# Designing a minibinder against a YbaK domain protein

The target is a YbaK/aminoacyl-tRNA synthetase-associated domain-containing protein from the Terrabacteria group.

Target sequence: MDKLALLEWLDQEGISYELVEHPVVETMEALNQVEQRYPGYQAKNLFVRDDKKQRYLLITVMEDQTVDMKKLRRELETRRLSFASADDLAQILKLTPGSVTPFGLLNDQEHRVEFVLDQDYLAGEQVLGIHPNHNDATVWINTNDLLTLLDQHGTTIHVLDFDAVNSAE

Starting binder sequence: QRARDLRRLRAAAERARRRFFPDDGDPRLRISPRVRLRDGLFRIYIKRSEGGRRFRLTLSVPDTDAEAAIARIEAAFEALRRIRRAR

Here is the predicted structure of the unmutated complex.
Amino acid sequence: MDKLALLEWLDQEGISYELVEHPVVETMEALNQVEQRYPGYQAKNLFVRDDKKQRYLLITVMEDQTVDMKKLRRELETRRLSFASADDLAQILKLTPGSVTPFGLLNDQEHRVEFVLDQDYLAGEQVLGIHPNHNDATVWINTNDLLTLLDQHGTTIHVLDFDAVNSAE
Amino acid sequence: QRARDLRRLRAAAERARRRFFPDDGDPRLRISPRVRLRDGLFRIYIKRSEGGRRFRLTLSVPDTDAEAAIARIEAAFEALRRIRRAR
Repeated sequence: MDKLALLEWLDQEGISYELVEHPVVETMEALNQVEQRYPGYQAKNLFVRDDKKQRYLLITVMEDQTVDMKKLRRELETRRLSFASADDLAQILKLTPGSVTPFGLLNDQEHRVEFVLDQDYLAGEQVLGIHPNHNDATVWINTNDLLTLLDQHGTTIHVLDFDAVNSAE
Repeated sequence: QRARDLRRLRAAAERARRRFFPDDGDPRLRISPRVRLRDGLFRIYIKRSEGGRRFRLTLSVPDTDAEAAIARIEAAFEALRRIRRAR
């Protein structure tokens, strides 16, 4: 499912979202120069896997949140974690490195990737800004709607308190 | 004392489970709350399994604030019910 197909699918499902189109952005720094419909709610996305490639995680956190791989490994009881390759991203999620987004999980037909979400997205505005499978736009979507989509797709979902995870010894 | 608070949280988690997910006889729906005390935190794990679908919510609250932990447990079960019922 590419950008256009994703947006059409969201419309067909009756899901509310706001679309902001912009020049292609490849970094969080560049993304922060684009119009921020909900400041602070732009997502930072990481695609990681364990050292045996048995578990893949897509991690979505607030842009200013820290992801400590060692503490996350302990919290989720995984093996050692590292960034997944561009080939893994293309094959499993049909995405490029500049376009990592939870919407790519809808392309994971074998449910190989677990979704890990910062619990702070369930508070405040309860929205996230994420790419619609291409980094020339940002979709602003309600957190619970995204979680419902992914749950219905069959994705394993973890909602974590990253401040607590990062503070653990 | 923390052992007493831990028992209170476990009871609250079971009450919230019954309130938000009353037994309707569906054998494939499993809600498993767990509460642990570790590193000065109440760690609250709520796992929902329904057929092949899995949802896990993890909360942490300072072990000095059992009332906040109870409130967070109830809010978490409410959120899980909303997500399940959306379709």

Every structure and binding outcome described here is a computational prediction rather than a measurement.

## 1. R53E

Would the R53E variant bind the target more weakly than the starting design, or more strongly?

Prediction: Much more weakly, most likely. R53, on the binder's third strand, forms a salt bridge with target D151 and packs against target G154. With glutamate there, no reliable binding arrangement emerges. Losing arginine's hold on D151 is a plausible cause, perhaps compounded by repulsion between the acids. The starting design remains the running best.

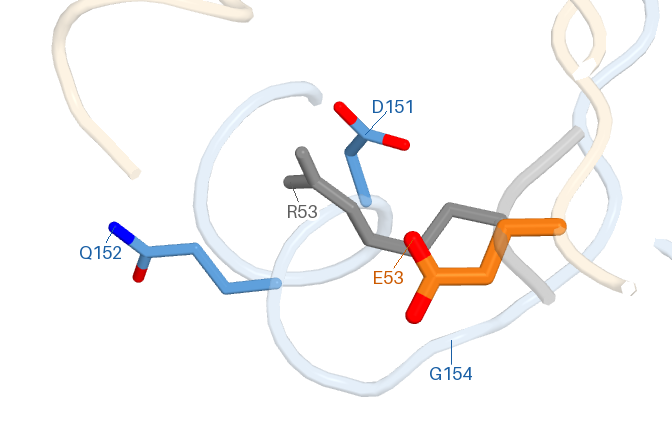
R53E near target D151, Q152 and G154, with the old side chain gray, the new one orange and target residues blue. The close-ups each come from a single predicted structure, whose polar contacts are dashed; the text goes by what most predictions agree on, which may be fewer bonds.

## 2. L41Y and R56N

Is the variant with L41Y and R56N worse at binding than the running best?

Prediction: No, it is better. On the third strand, N56 keeps arginine's backbone hydrogen bonds to target I157 and V159 and its packing on H158. It also hydrogen-bonds to that histidine, which may suit a short amide. On the second strand, L41 only grazes target A164, and Y41 makes no lasting contact. Neither replacement can be credited alone, and both are carried forward.

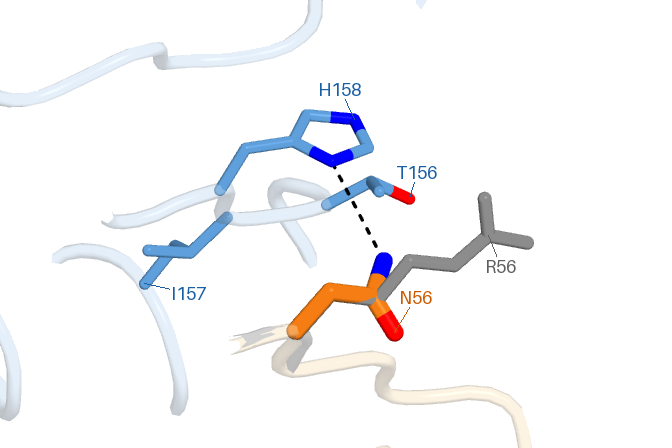
R56N beside target T156, I157 and H158.

## 3. T58W

What impact does T58W have on binding strength?

Prediction: Essentially none. Third-strand T58 hydrogen-bonds through its backbone to target V159. Tryptophan keeps that link, adds hydrogen bonds to target H158 and the D161 backbone, and packs against target E75, L76, H158 and L160. However, binder R43 loses its salt bridge to E75, which may cancel the benefit. T58 stays.

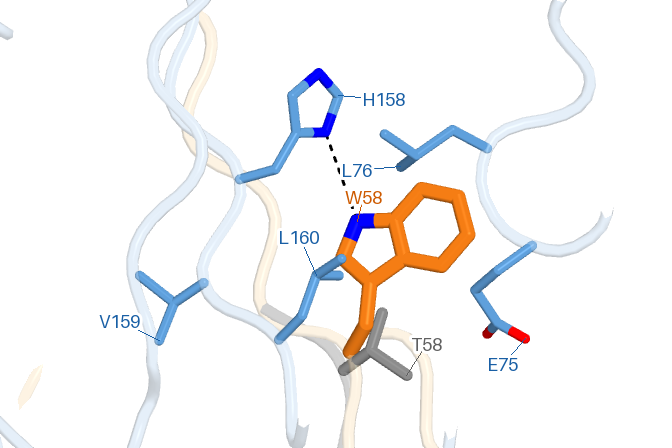
T58W among target E75, L76, H158, V159 and L160.

## 4. A79L

Which binds more tightly, the A79L variant or the running best?

Prediction: The A79L variant. Alanine on the binder's second helix has no consistent target contact, whereas leucine reaches target L122 and N144. Burying this extra nonpolar surface probably outweighs the packing lost between binder N56 and target H158, and between binder I83 and target L147. This variant becomes the running best.

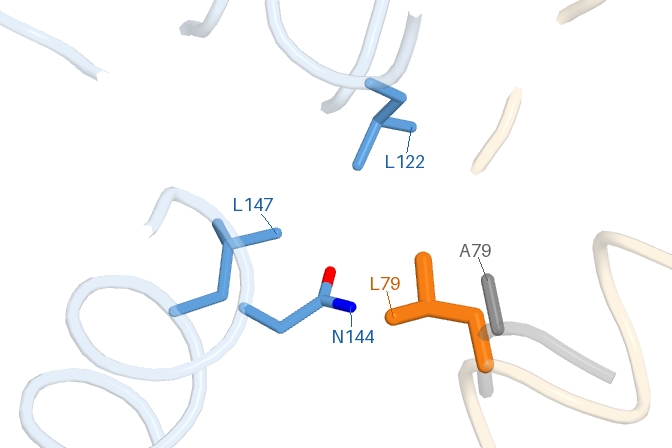
A79L with target L122, N144 and L147.

## 5. R43K

Would R43K help or hurt the interaction with the target?

Prediction: Help. Either side chain forms a salt bridge from the second strand to target E75, so the benefit may arise elsewhere. Binder D39 gains a salt bridge to target R74, and binder Y41 now packs on target A164. These seem to outweigh binder R38 approaching the like-charged R74 and binder A86 losing a backbone hydrogen bond to target Q152. R43K is carried forward.

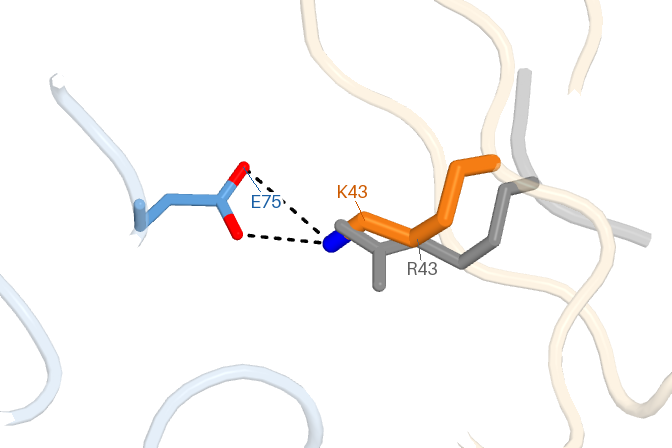
R43K beside target E75.

## 6. L57I

Say we put L57I into the binder. Gain, loss, or no real change in binding?

Prediction: No real change. Leucine and isoleucine both pack from the third strand against target V159, which apparently accepts either nonpolar shape. A hydrogen bond between binder Y41 and target S167 disappears without evident cost. L57 stays.

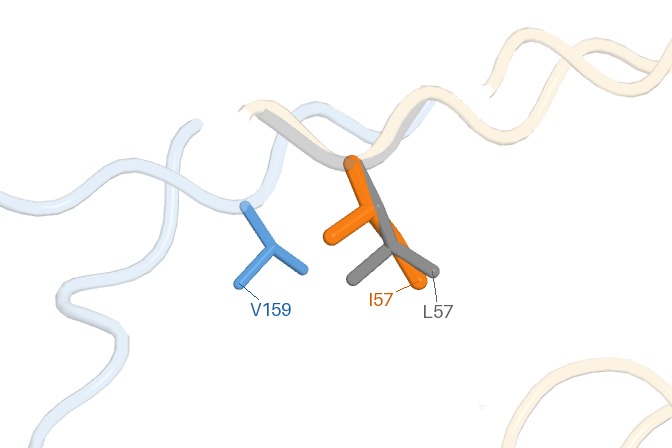
L57I beside target V159.

## 7. F55I

Would the F55I variant bind more weakly than the running best, or more strongly?

Prediction: Probably neither; they are roughly equal. Third-strand F55 lies against the target's hydrophobic L147, I157 and V159. Isoleucine packs on target I157 and D151 instead, while binder N56 recovers its hydrogen bond to target H158. An aromatic ring seems dispensable here, but the running best keeps F55.

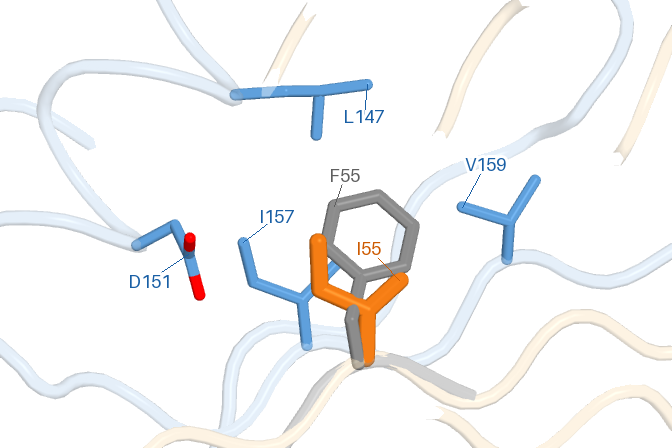
F55I among target L147, D151, I157 and V159.

## 8. F55I and R82E

Is the variant with F55I and R82E worse at binding than the running best?

Prediction: Yes, worse. I55 packs as before. R82, on the second helix, only brushes target N144, and glutamate has no stable contact. Binder Y41 loses its bond to target S167, and binder R54 its packing on target T156. Because F55I alone is neutral, R82E is implicated, at least in this pairing, perhaps because it brings negative charge toward an acidic target. Neither replacement is kept.

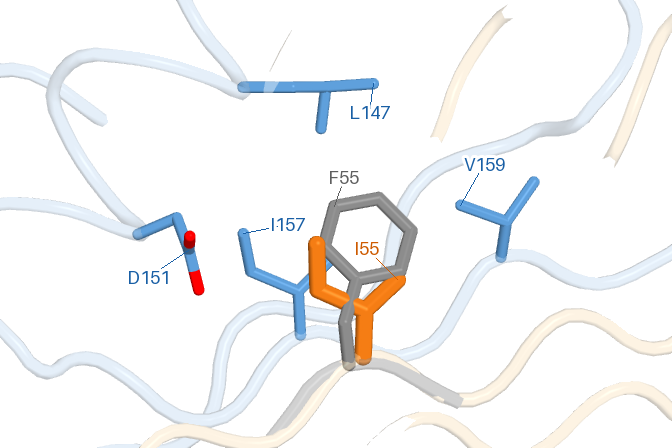
F55I in this variant, with target L147, D151, I157 and V159.

## 9. N56K

How does N56K affect binding strength?

Prediction: It decreases sharply. Lysine preserves the backbone bonds to target I157 and V159 and the packing on H158. Binder Y41 loses its bond to target S167, but that also happens harmlessly with L57I. The contacts therefore do not explain the drop, though a long, charged side chain may fit poorly beside H158. N56 stays.

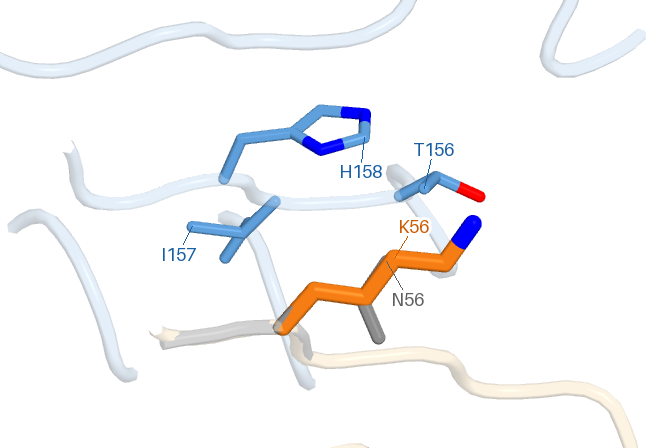
N56K beside target T156, I157 and H158.

## 10. A68L

Which binds more tightly, the A68L variant or the running best?

Prediction: Neither; they look equivalent. This second-helix position makes no sustained target contact as alanine or leucine, so the extra bulk seems to have nothing to engage. Binder N56 gains a hydrogen bond to target H158 without changing the outcome. A68 stays.

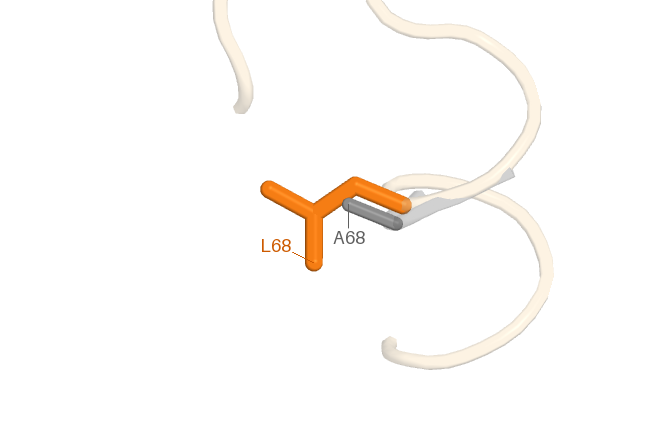
A68L, with no target residue close enough to be drawn.

## 11. Y41R and R48W

Would Y41R together with R48W help or hurt the interaction?

Prediction: Hurt, by a wide margin. Both lie on the second strand. R41 exchanges tyrosine's contacts with target A164 and S167 for a salt bridge to target D161. W48 merely packs on target D151, where arginine formed a salt bridge. Binder D39 also loses its pairing with target R74.

A salt bridge from binder R53 to D151 and a backbone bond from binder A86 to target Q152 apparently cannot compensate. Either replacement could be responsible, and neither is kept.

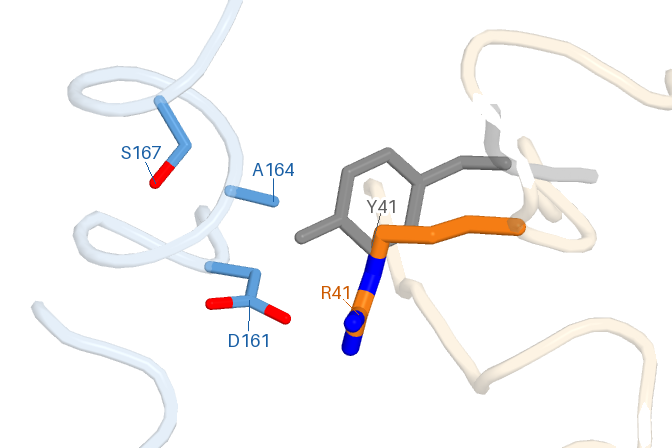
Y41R with target D161, A164 and S167.

## 12. Q1S and F55I

Say we introduce Q1S and F55I. Gain, loss, or no real change in binding?

Prediction: No real change. Neither residue at the binder's N-terminus holds on to the target. I55 again packs on target D151 and I157, and binder T58 picks up packing on target L160. The result matches F55I alone, suggesting that Q1S matters little. The running best is unchanged.

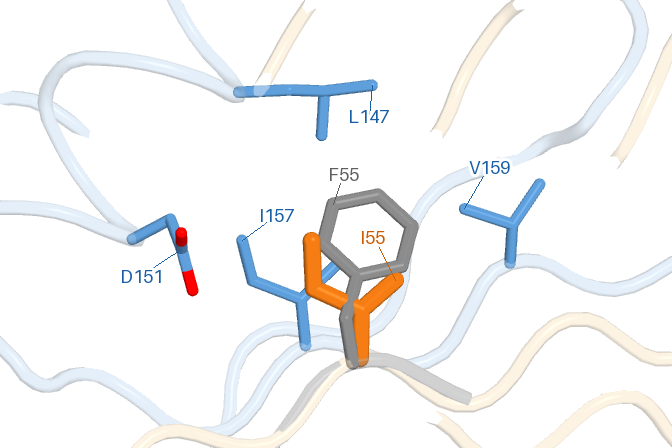
F55I in this variant, near target L147, D151, I157 and V159.

## 13. R87S

Would the R87S variant bind more weakly than the running best, or more strongly?

Prediction: Probably about equally. The binder's C-terminal arginine only skims target T148 and Q152. Serine packs on Q152, and binder R53 gains a salt bridge to target D151. The terminal arginine thus seems to contribute little, though it stays in the running best.

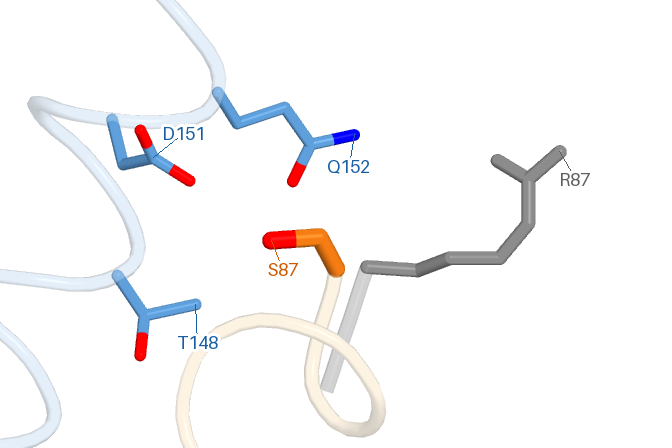
R87S near target T148, D151 and Q152.

## 14. F55D and R87T

Is the variant with F55D and R87T worse at binding than the running best?

Prediction: Yes, far worse, and the complex cannot be modelled with confidence. Aspartate would put a charge where F55 meets hydrophobic target L147, I157 and V159, close to the target's acidic D151. Threonine replaces an arginine with only marginal contacts. F55D is the likelier cause on chemical grounds, but it is not tested alone. Neither replacement is kept.

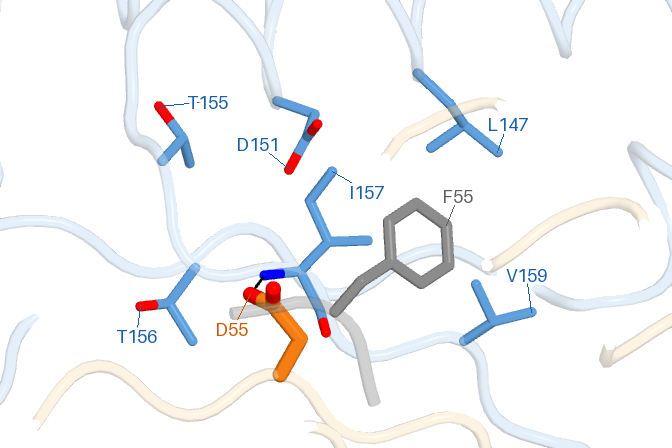
F55D with target L147, D151, T155, T156, I157 and V159.

## 15. R53Y

What does R53Y do to binding strength?

Prediction: It lowers it greatly. In the running best, R53 hydrogen-bonds to the backbone of target D151. With tyrosine, no dependable placement on the target is found. Since a neutral ring fares poorly just as glutamate does, the site probably depends on arginine's charge, reach or hydrogen-bond donors. R53 stays.

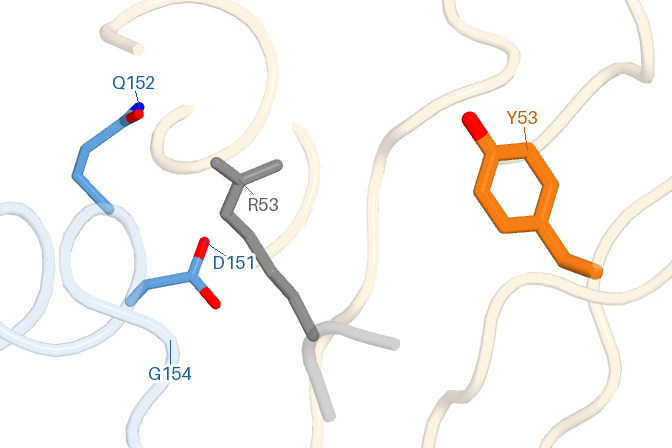
R53Y laid onto the earlier design's pose, near target D151, Q152 and G154.

## 16. D39N and R87Y

Which binds more tightly, the variant with D39N and R87Y or the running best?

Prediction: The running best. D39, in a binder loop, forms a salt bridge with target R74 and packs on target A168; neutral asparagine maintains neither contact. Binder Y41 also lets go of target A164 and S167, while binder R38 no longer crowds R74. Terminal Y87 makes only glancing contact with target Q152. The missing salt bridge is a plausible cause, although the replacements are not separated. Neither is kept.

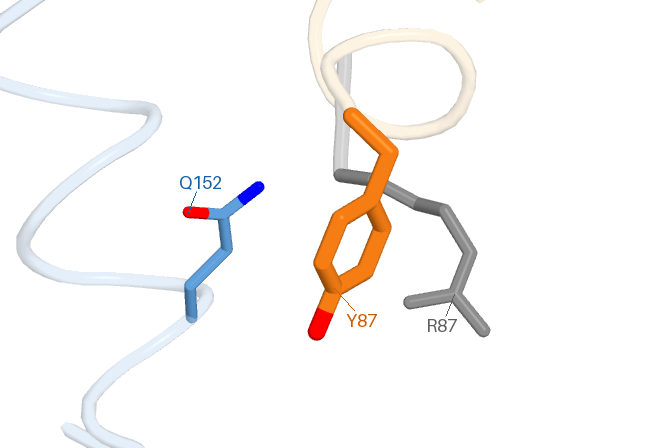
R87Y near target Q152.

## 17. N56Q and R87S

Would N56Q together with R87S help or hurt the interaction?

Prediction: Hurt, and substantially. Q56 retains the backbone bonds to target I157 and V159 but stops packing on H158, and S87 has no persistent contact. Binder T58 gains packing on target L160, while binder Y41 loses its bond to target S167. R87S alone is neutral, which points to N56Q. As with lysine, a side chain longer than asparagine seems to fit less well. Neither replacement is kept.

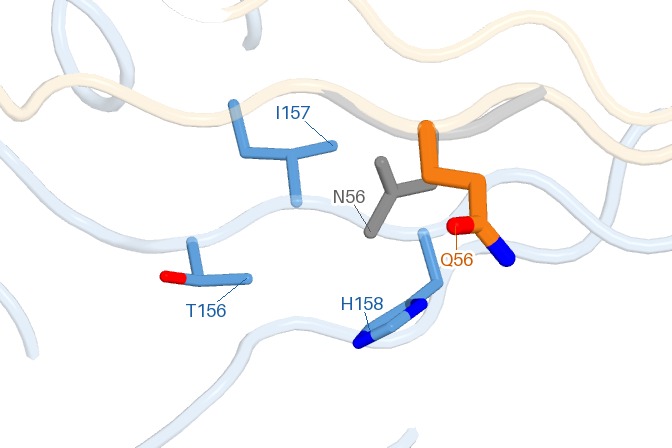
N56Q beside target T156, I157 and H158.

## 18. Y45F

Say we make the replacement Y45F. Gain, loss, or no real change in binding?

Prediction: A large loss. Second-strand Y45 makes only slight contact with target E75, and phenylalanine has no regular contact. Binder Y41 again loses its bond to target S167. The tyrosine hydroxyl appears to matter, but these small contact changes do not explain why. Y45 stays.

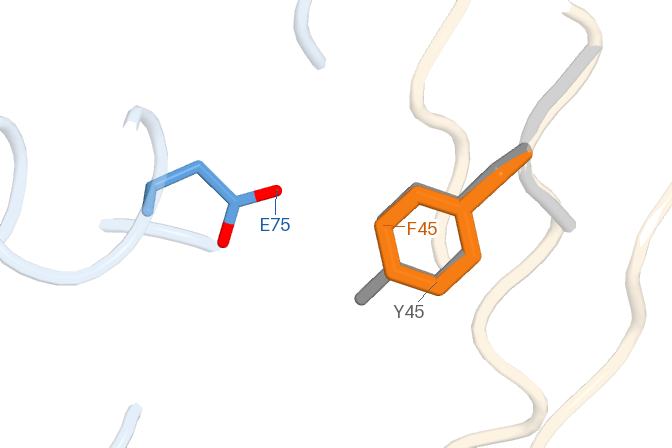
Y45F near target E75.

## The best design

The best design overall is variant 5, carrying L41Y, R43K, R56N and A79L. It is predicted to bind far better than the starting design, with a confidently modelled interface.

Final binder sequence: QRARDLRRLRAAAERARRRFFPDDGDPRLRISPRVRLRDGYFKIYIKRSEGGRRFNLTLSVPDTDAEAAIARIEAAFELLRRIRRAR

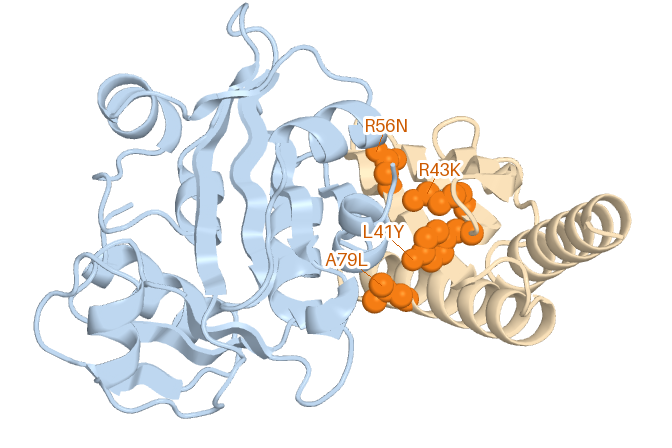
The final complex, with the target pale blue, the binder pale orange and side chains that differ from the start as orange spheres.

## What this target wants from a binder

The predictions favor a binder strand that pairs through the backbones of R54, N56 and T58 with target I157 and V159. Asparagine is preferred at binder position 56, beside target H158. Nonpolar side chains suit positions 55 (phenylalanine or isoleucine) and 57 (leucine or isoleucine), over the patch formed by target L147, I157 and V159. From the binder's second helix, leucine at 79 extends the packing to target L122.

Around this core, the predictions favor arginine at binder position 53 by target D151, lysine at 43 facing target E75, and tyrosine at 45. Binder D39, Y41, R48 and R82 also look worth keeping, though their evidence comes from combined replacements.

They disfavor glutamate or tyrosine at 53, lysine or glutamine at 56, phenylalanine at 45 and probably aspartate at 55. Added bulk at 58 or 68, or serine at either terminus, brings no predicted gain.